The starting design was a 63-residue minibinder, two helices joined by a loop, modelled against a DUF4276 family protein from Planctomycetota. All structures and binding outcomes described here came from computation, and none was measured.

Target sequence: MSRVLALVEGQTEQAFVKQVLAPELSARGVFLTAALIGKPGRKGGIRPYEIVRGDILRLLKQDRQQFCTTMLDYYGLPAGWPGKAGGRGSPSSLAEHIEQAMRDDVAAAMGEGFTPTRFIPYIQMHEFEALLFSDPGVLAGVLDVPGLAETLQGIIAQCGEPERIDDSPEGAPSKRISQHSRRYNKVVHGTIAAQRIGLTRMRDRCPHFAAWLGGLGHLGSAAPG

Starting design: SERIRRARRLIKEMIIVAEAVQFLNERRAEEGSGDDAEDDEEEMEELLDTLAEKMQELAELLQ

Computed backbone of the complex, before any changes:
């Protein structure tokens, strides 16, 4: 049995962890909970790395038996975030470049005696809403907009896979949804859609997300090497 | 049964909406009045309407 704390940027990710991820991982002996970065309140965008880093280090020091993971959108990561510059290639390669830089920094800051596998950074490519494109029909049904399913399917056909829907101002997953549904509420509709779509479908369509979820699941039943 | 599965899904969705209401209420209490007060009021009304709609659906499903 393993306890894992996910540092998340916003309420949507907190609800996603609580309502969608945690039940699945509990069956594998992994207790996942979420904590918001910094104080509660109305905050836009992701905080500077030094703030997030401070939260990570504090949580790892408070409980030496707990794992710490993150769920942070690639979209809007501040300039200077470790590993953001110089990344190339697939969504997974971009995210892994950042994640490895974060692992290196945290390990250095924690120093001798720290077990590096206790920190599992995860960058969501490119936004949380990318996961919702795993099933355009279900997402369109939650939003109840005529013709939306075909529109969302067309976006996937153009991009190839949900994690490739990039972070351009008009092309970001969240912007594509809001362009066609004025009433879209990320917390409510996003979480309901994620719950209805389900993790099997999301893992099938989102390789980087699948790797993260698989890694977390193994914390409850890791076999000797 | 299908009716029970639909009711359970609806209840889970109502919980999601209710937690969004709770979060917004805590944010309003901590922030006080400010630039976002009118937007928060509108968001609260929308959330409560959504919750009421789902409660109505549940009541109809369980008749």
């Amino acid at each position: 049995m393993s306890r894992v704390l996910a540092l998340v940027e916003g309420q949507t990710e907190q609800a996603f962890v609580k309502q969608v991820l945690a039940p699945e991982l509990s069956a594998r002996g992994v207790f996942l909970t979420a904590a918001l970065i910094g104080k509660p309140g109305r905050k836009g965008g992701i905080r500077p790395y030094e703030i997030v880093r401070g939260d990570i280090l504090r949580l790892l020091k408070q409980d030496r038996q707990q794992f710490c993971t993150t769920m942070l959108d690639y979209y809007g990561l501040p300039a200077g975030w470790p590993g953001k510059a110089g990344g190339r290639g697939s969504p997974s390669s971009l995210a892994e470049h950042i994640e490895q830089a974060m692992r290196d920094d945290v390990a250095a800051a924690m120093g001798e005696g720290f077990t590096p596998t206790r920190f599992i950074p995860y960058i969501q490519m490119h936004e949380f809403e990318a996961l919702l494109f795993s099933d355009p029909g279900v997402l369109a049904g939650v939003l109840d907009v005529p013709g939306l399913a075909e529109t969302l399917q067309g976006i996937i056909a153009q991009c190839g896979e949900p994690e490739r829907i990039d972070d351009s101002p008009e092309g970001a997953p969240s912007k594509r949804i809001s362009q066609h549904s004025r009433r879209y509420n990320k917390v409510v509709h996003g979480t309901i859609a994620a719950q209805r779509i389900g993790l099997t479908r999301m893992r099938d369509r989102c390789p980087h997300f699948a790797a993260w979820l698989g890694g977390l699941g193994h914390l409850g039943s890791a076999a000797p090497g | 049964s299908e009716r029970i599965r639909r009711a359970r899904r609806l209840i889970k969705e109502m919980i999601i909406v209710a937690e969004a209401v709770q979060f917004l209420n805590e944010r309003r209490a901590e922030e006080g009045s400010g630039d976002d007060a009118e937007d928060d009021e509108e968001e609260m009304e929308e959330l409560l309407d959504t919750l009421a709609e789902k409660m109505q659906e549940l009541a109809e499903l369980l008749q």

The binder sat against the target mainly through its first helix. Binder K12 packed on target Q195, E13 lay against target I192 and formed a salt bridge with R196, and I16 rested on target Q19, T191 and I192. Further along, binder E19 engaged target K18 and Q19, and F23 met target Q11. Binder R9, and K54 on the second helix, each held a positive charge near target R196.

Every replacement below was made in the binder. Each variant was built on and compared with the parent, meaning the best design up to that point.

## Variant 1: R9E

R9E reversed the charge of a first-helix arginine that sat near target R196. Given this replacement, the variant was expected to bind about as well as the parent, and it was not kept. E9 found no stable partner on the target. Like charges repel, but long, exposed side chains can move apart, so the original pairing may have cost little.

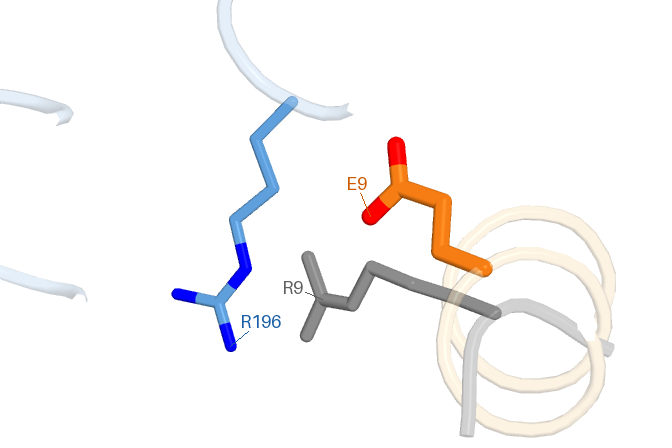
R9E near target R196, with the old side chain in gray, the new one in orange and target residues in blue. Here and below, any dashes link polar atoms that lie close in one sampled model; only those that persist from model to model count as bonds in the text.

## Variant 2: A20S, E30R, L47M

In the first helix, A20 grazed target Q11, V187 and V188, while E30 had no lasting contact. L47, in the second helix, lightly touched target N185 and V188. In this model, A20S, E30R and L47M together appeared to leave the binder worse at binding, and the parent stayed. The variant could not be placed on the target with confidence. A polar serine may have been unwelcome beside the valines, but the three replacements were not separated.

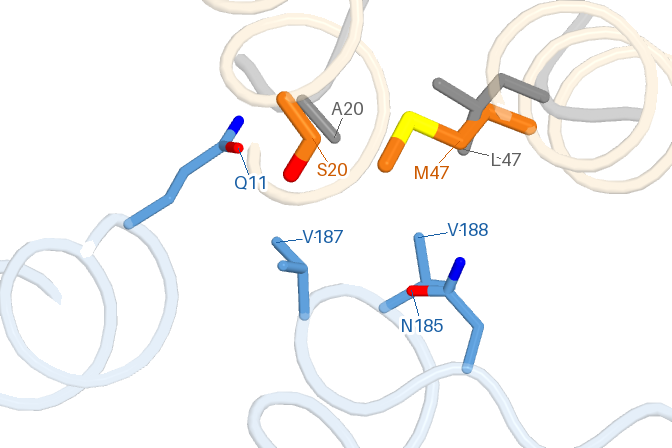
L47M and A20S, with target Q11, N185, V187 and V188.

## Variant 3: R27L

R27, late in the first helix, only brushed target G41. In comparison to the parent, the binder carrying R27L showed essentially no change in predicted affinity, so arginine stayed. The leucine packed against G41 and R42 in a target loop. Nonpolar contact there may have buried too little surface to matter.

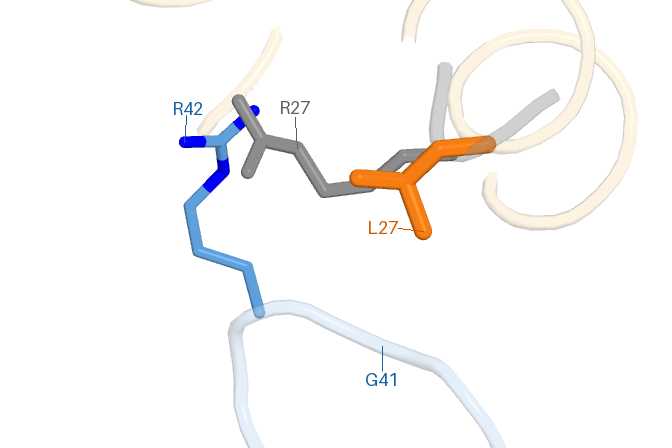
R27L, with target G41 and R42.

## Variant 4: E19D, R27K, L47R

E19D shortened the glutamate that packed on target K18, paired with its charge and hydrogen-bonded to target Q19. R27K and L47R replaced residues in light contact with target G41 and with target N185 and V188, respectively. The modelled interaction lost strength against the parent, and the variant was dropped. No reliable pose emerged to explain the loss. A charged arginine near target V188 was one possible cause, though it was never tested alone.

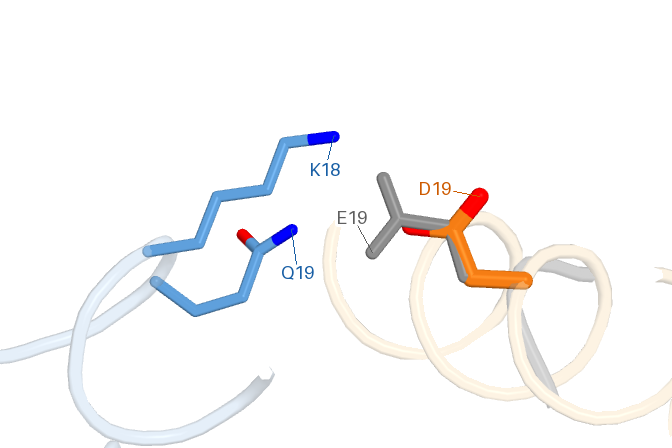
E19D laid onto the earlier design's pose, with target K18 and Q19.

## Variant 5: R9Q, F23E, Q56K

R9Q removed the positive charge near target R196, F23E replaced the ring lying on target Q11, and Q56K changed a second-helix residue with no regular partner. Given these replacements, the variant was expected to roughly equal the parent in binding, and it was not adopted.

Q9 hydrogen-bonded to target Q195, E23 kept only faint contact with Q11, and K56 stayed clear of the target. Binder E19 also stopped packing on target K18. Either the gains and losses cancelled, or the ring contributed little in this parent.

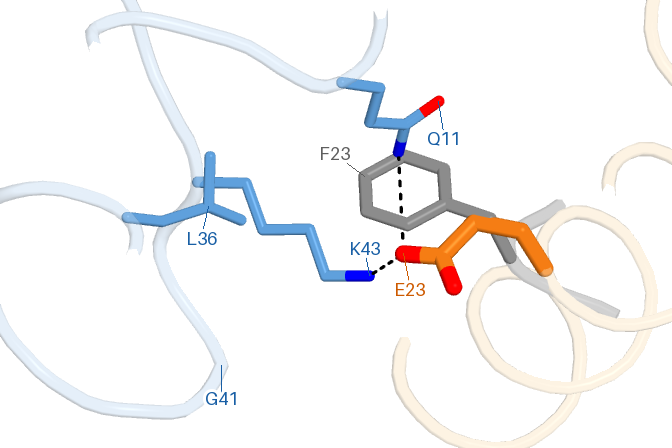
F23E, with target Q11, L36, G41 and K43.

## Variant 6: E19L

E19L put a nonpolar side chain in the middle of the first helix, where glutamate had packed and formed a salt bridge with target K18 and hydrogen-bonded to target Q19. In this model, the replacement appeared to leave the binder far better at binding, and the variant became the parent.

L19 gave up those contacts and packed on target A15, while binder F23 gained contact with target V187. Alanine's small side chain leaves room for a neighbour to cover it, and leucine can do so without the cost of stripping water from a charge. That fit, with the fuller seating of F23, was probably worth more than the polar bonds.

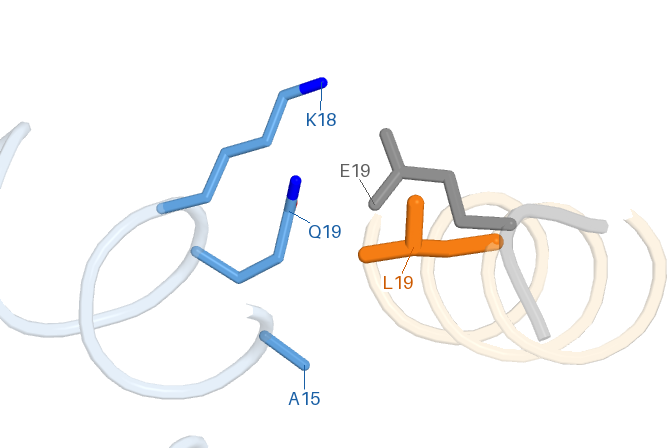
E19L, with target A15, K18 and Q19.

## Variant 7: F23E, R27K, E45A

F23 now lay against target Q11, Q14 and V187, whereas binder R27 and E45 had no persistent contacts. In comparison to the parent, the binder carrying F23E, R27K and E45A showed a large loss of predicted affinity and was discarded. Its position on the target was uncertain. F23E was the likeliest cause, since it alone removed established packing, but it was not isolated. The ring may have mattered more than in variant 5 now that it reached V187.

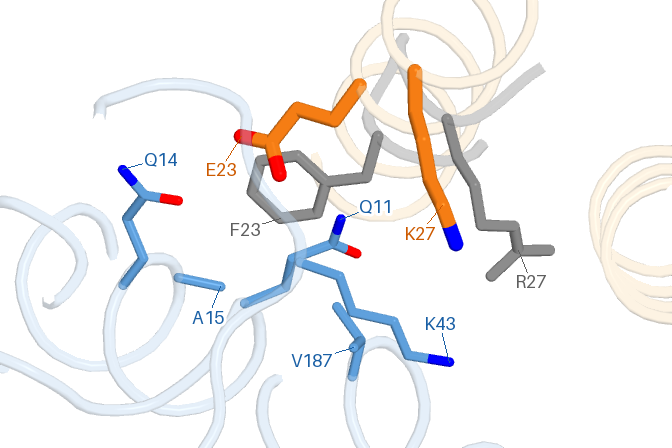
F23E and R27K, with target Q11, Q14, A15, K43 and V187.

## Variant 8: D35E

D35E lengthened an acidic side chain near the start of the second helix that had no consistent contact with the target. The predicted interaction kept about the strength of the parent's, and the parent was retained. E35 was no more engaged than D35, so the same charge in a position away from the interface probably gave the target nothing to distinguish.

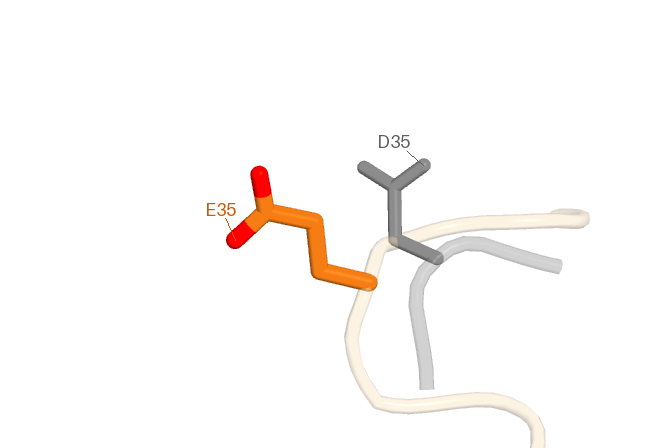
D35E, with no target residue close enough to be drawn.

## Variant 9: E30F

In this parent, E30, at the end of the first helix, packed on target G41. Given E30F, the variant was expected to bind about as well as the parent, and it was not taken forward. The ring settled on target K39 and P40 instead. As with R27L, a nonpolar group reached this loop without a predicted benefit, perhaps because the contact remained exposed to water.

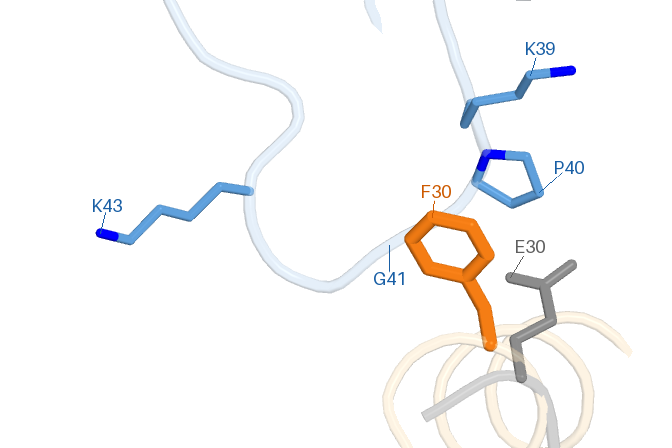
E30F, with target K39, P40, G41 and K43.

## Variant 10: D35E, E46Q, T50I

All three replacements lay in the second helix, where E46 grazed target R183 and neither D35 nor T50 held a stable contact. In this model, D35E, E46Q and T50I together appeared to leave the binder better at binding, and all three passed into the new parent.

Q46 hydrogen-bonded to the backbone of target R183, I50 packed on target V188, and the backbone of binder F23 gained a hydrogen bond to target Q11. Glutamine can donate a hydrogen bond where glutamate normally cannot, and isoleucine offers valine a fully nonpolar surface. E35 still had no partner and had been neutral alone, so the gain probably came from position 46, position 50 or both.

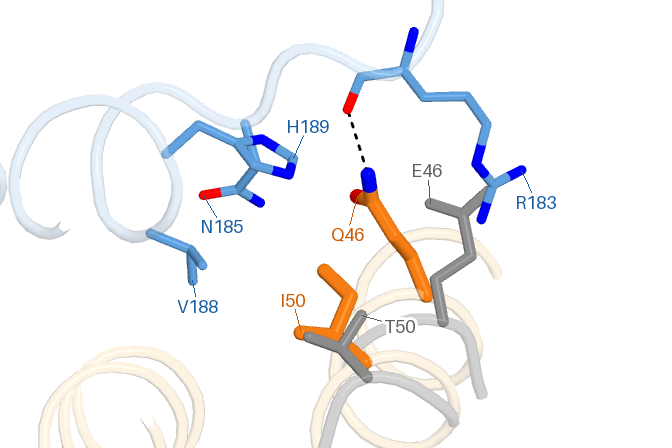
E46Q and T50I, with target R183, N185, V188 and H189.

## Variant 11: F23Y

F23Y added a hydroxyl to the ring that packed on target Q11, Q14 and V187, at a residue whose backbone also bonded to Q11. In comparison to the parent, the binder carrying F23Y showed a large loss of predicted affinity, and phenylalanine was kept.

Y23 retained only the packing on Q11. Binder A20 came away from target V187, and binder R27 lost its packing and hydrogen bond with Q11. The site probably lacked room or a partner for the hydroxyl, so that accommodating it disturbed the neighbouring residues too.

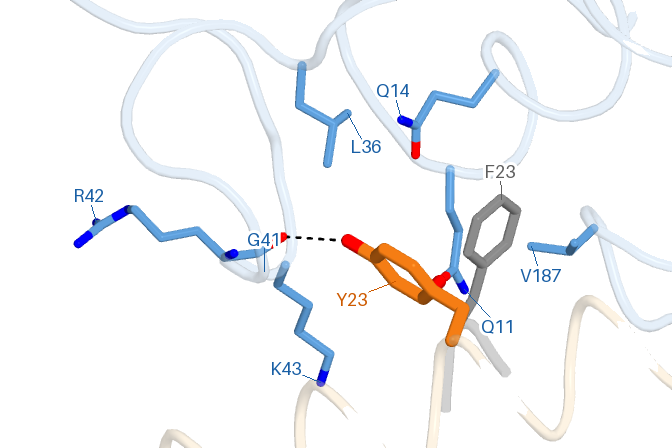
F23Y, with target Q11, Q14, L36, G41, R42, K43 and V187.

## Variant 12: R27E, D36G, Q46E

R27 hydrogen-bonded to target Q11 and packed on both Q11 and R42, despite sharing the latter's charge. D36 brushed target R42, and Q46 bonded to the backbone of target R183. With R27E, D36G and Q46E, the modelled interaction lost strength against the parent, and none was kept.

E27 preserved the Q11 hydrogen bond and R42 packing but formed no salt bridge. G36 and E46 made no lasting contact, and the hydrogen bonds from binder F23 to target Q11 and binder E43 to target N185 disappeared. Losing the glutamine's donor group may have hurt, as may placing a flexible glycine in a helix.

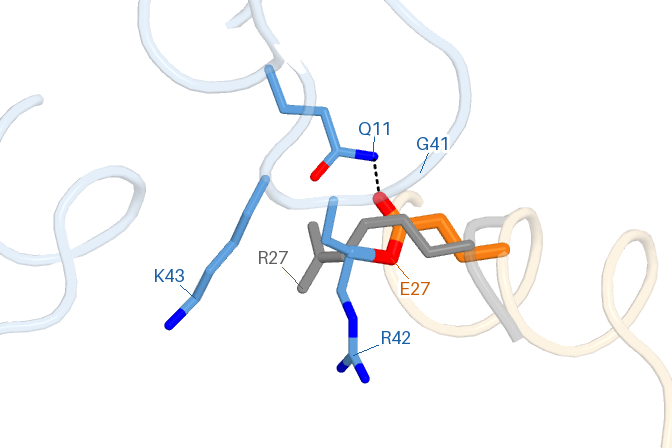
R27E, with target Q11, G41, R42 and K43.

## Variant 13: E13D, L19D, F23E

E13D shortened the residue that met target I192 and R196. L19D and F23E put acids in place of the leucine on target A15 and the ring on target Q11, Q14 and V187. Given these replacements, the variant was expected to fall short of the parent in binding and was set aside.

D13 kept the glutamate's contacts, and D19 formed a salt bridge with target K18 and a hydrogen bond to Q19. E23 only skimmed target Q14 and K18, while binder A20 and R27 lost packing on target V187 and Q11. The second helix gained packing on target N185 and V188. These gains apparently could not make up for the lost nonpolar contact along the first helix, consistent with variant 6.

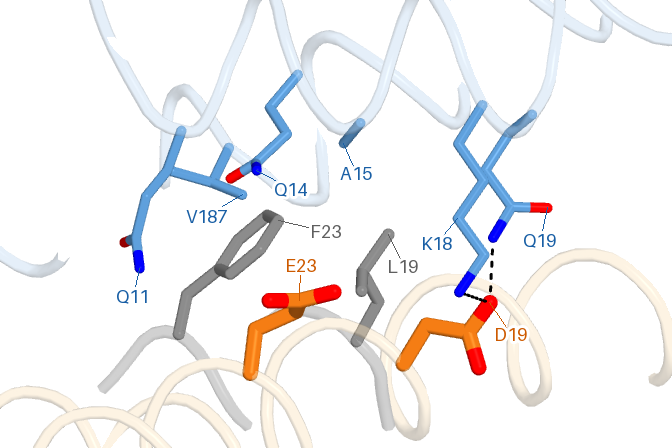
F23E and L19D, with target Q11, Q14, A15, K18, Q19 and V187.

## Variant 14: K12E, I15T, E31K

K12 packed on target Q195, I15 lightly touched target Q19, and E31, in the binder's loop, packed and formed a salt bridge with target R42. In this model, K12E, I15T and E31K appeared to leave the binder worse at binding, so the parent stood.

E12 and T15 made only light contact with the same partners, and K31 left R42. Binder L19 gained packing on target K18, but R27 lost its packing on target Q11 and E43 its bond to target N185. Turning an attraction to R42 into a repulsion plausibly contributed, though the other replacements may have shared the cost.

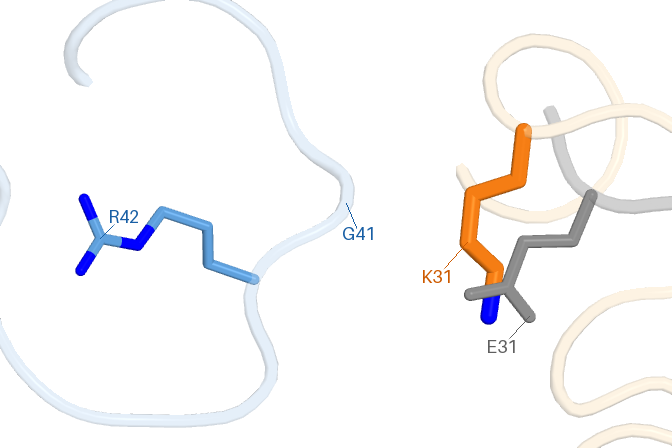
E31K, with target G41 and R42.

## Variant 15: I50T

I50T restored the starting threonine where isoleucine packed on target V188. In comparison to the parent, the binder carrying I50T showed a loss of predicted affinity, and isoleucine stayed. T50 merely grazed target R183, and binder Q46 lost its bond to that residue's backbone. This lone reversal showed that I50 contributed in the model, probably by covering V188 and steadying the helix for Q46.

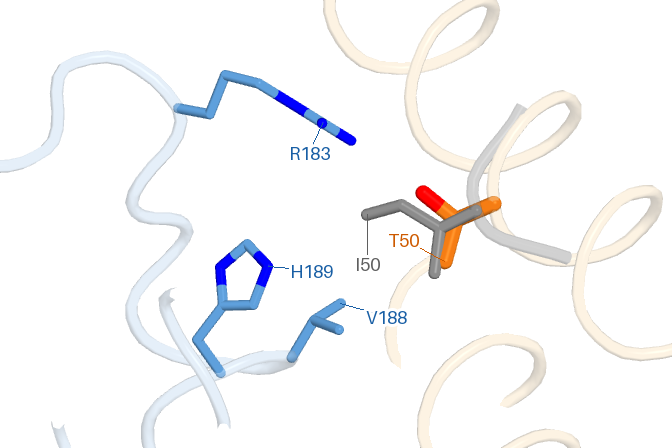
I50T, with target R183, V188 and H189.

## The best design and what the target favored

Variant 10 was the best design overall, carrying E19L, D35E, E46Q and T50I. It was predicted to bind far better than the start, with a confidently modelled interface.

Final design: SERIRRARRLIKEMIIVALAVQFLNERRAEEGSGEDAEDDEEEMEQLLDILAEKMQELAELLQ

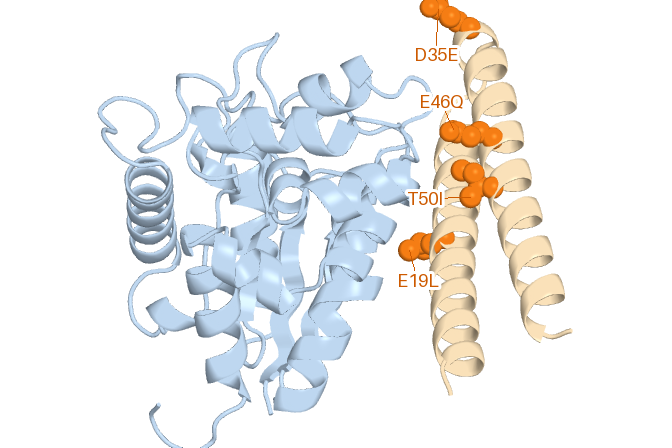
The whole final complex, with the target in pale blue, the binder in pale orange and side chains that differ from the start as orange spheres.

The predictions favored nonpolar side chains at three binder positions: leucine at 19 on target A15, phenylalanine at 23 on target Q11, Q14 and V187, and isoleucine at 50 on target V188. Each was supported by a single replacement. Binder I16, on target Q19, T191 and I192, and A20, on V187, extended this packing, although I16 was never varied and A20 only alongside other changes.

Around that core, the preferred design kept an acid at 13 for target R196, acids at 31 and 40 for target R42, and hydrogen bonds from R27, E43 and Q46 to target Q11, N185 and the R183 backbone. Their individual worth was less certain. Removing the like charge at 9, lengthening the acid at 35, or adding nonpolar contact with the target's K39 to R42 loop brought no predicted gain.

The predictions argued against an acid at 19, even one that paired with target K18, and against threonine at 50. Once L19 was in place, they also disfavored every variant that replaced F23, even with a residue as similar as tyrosine.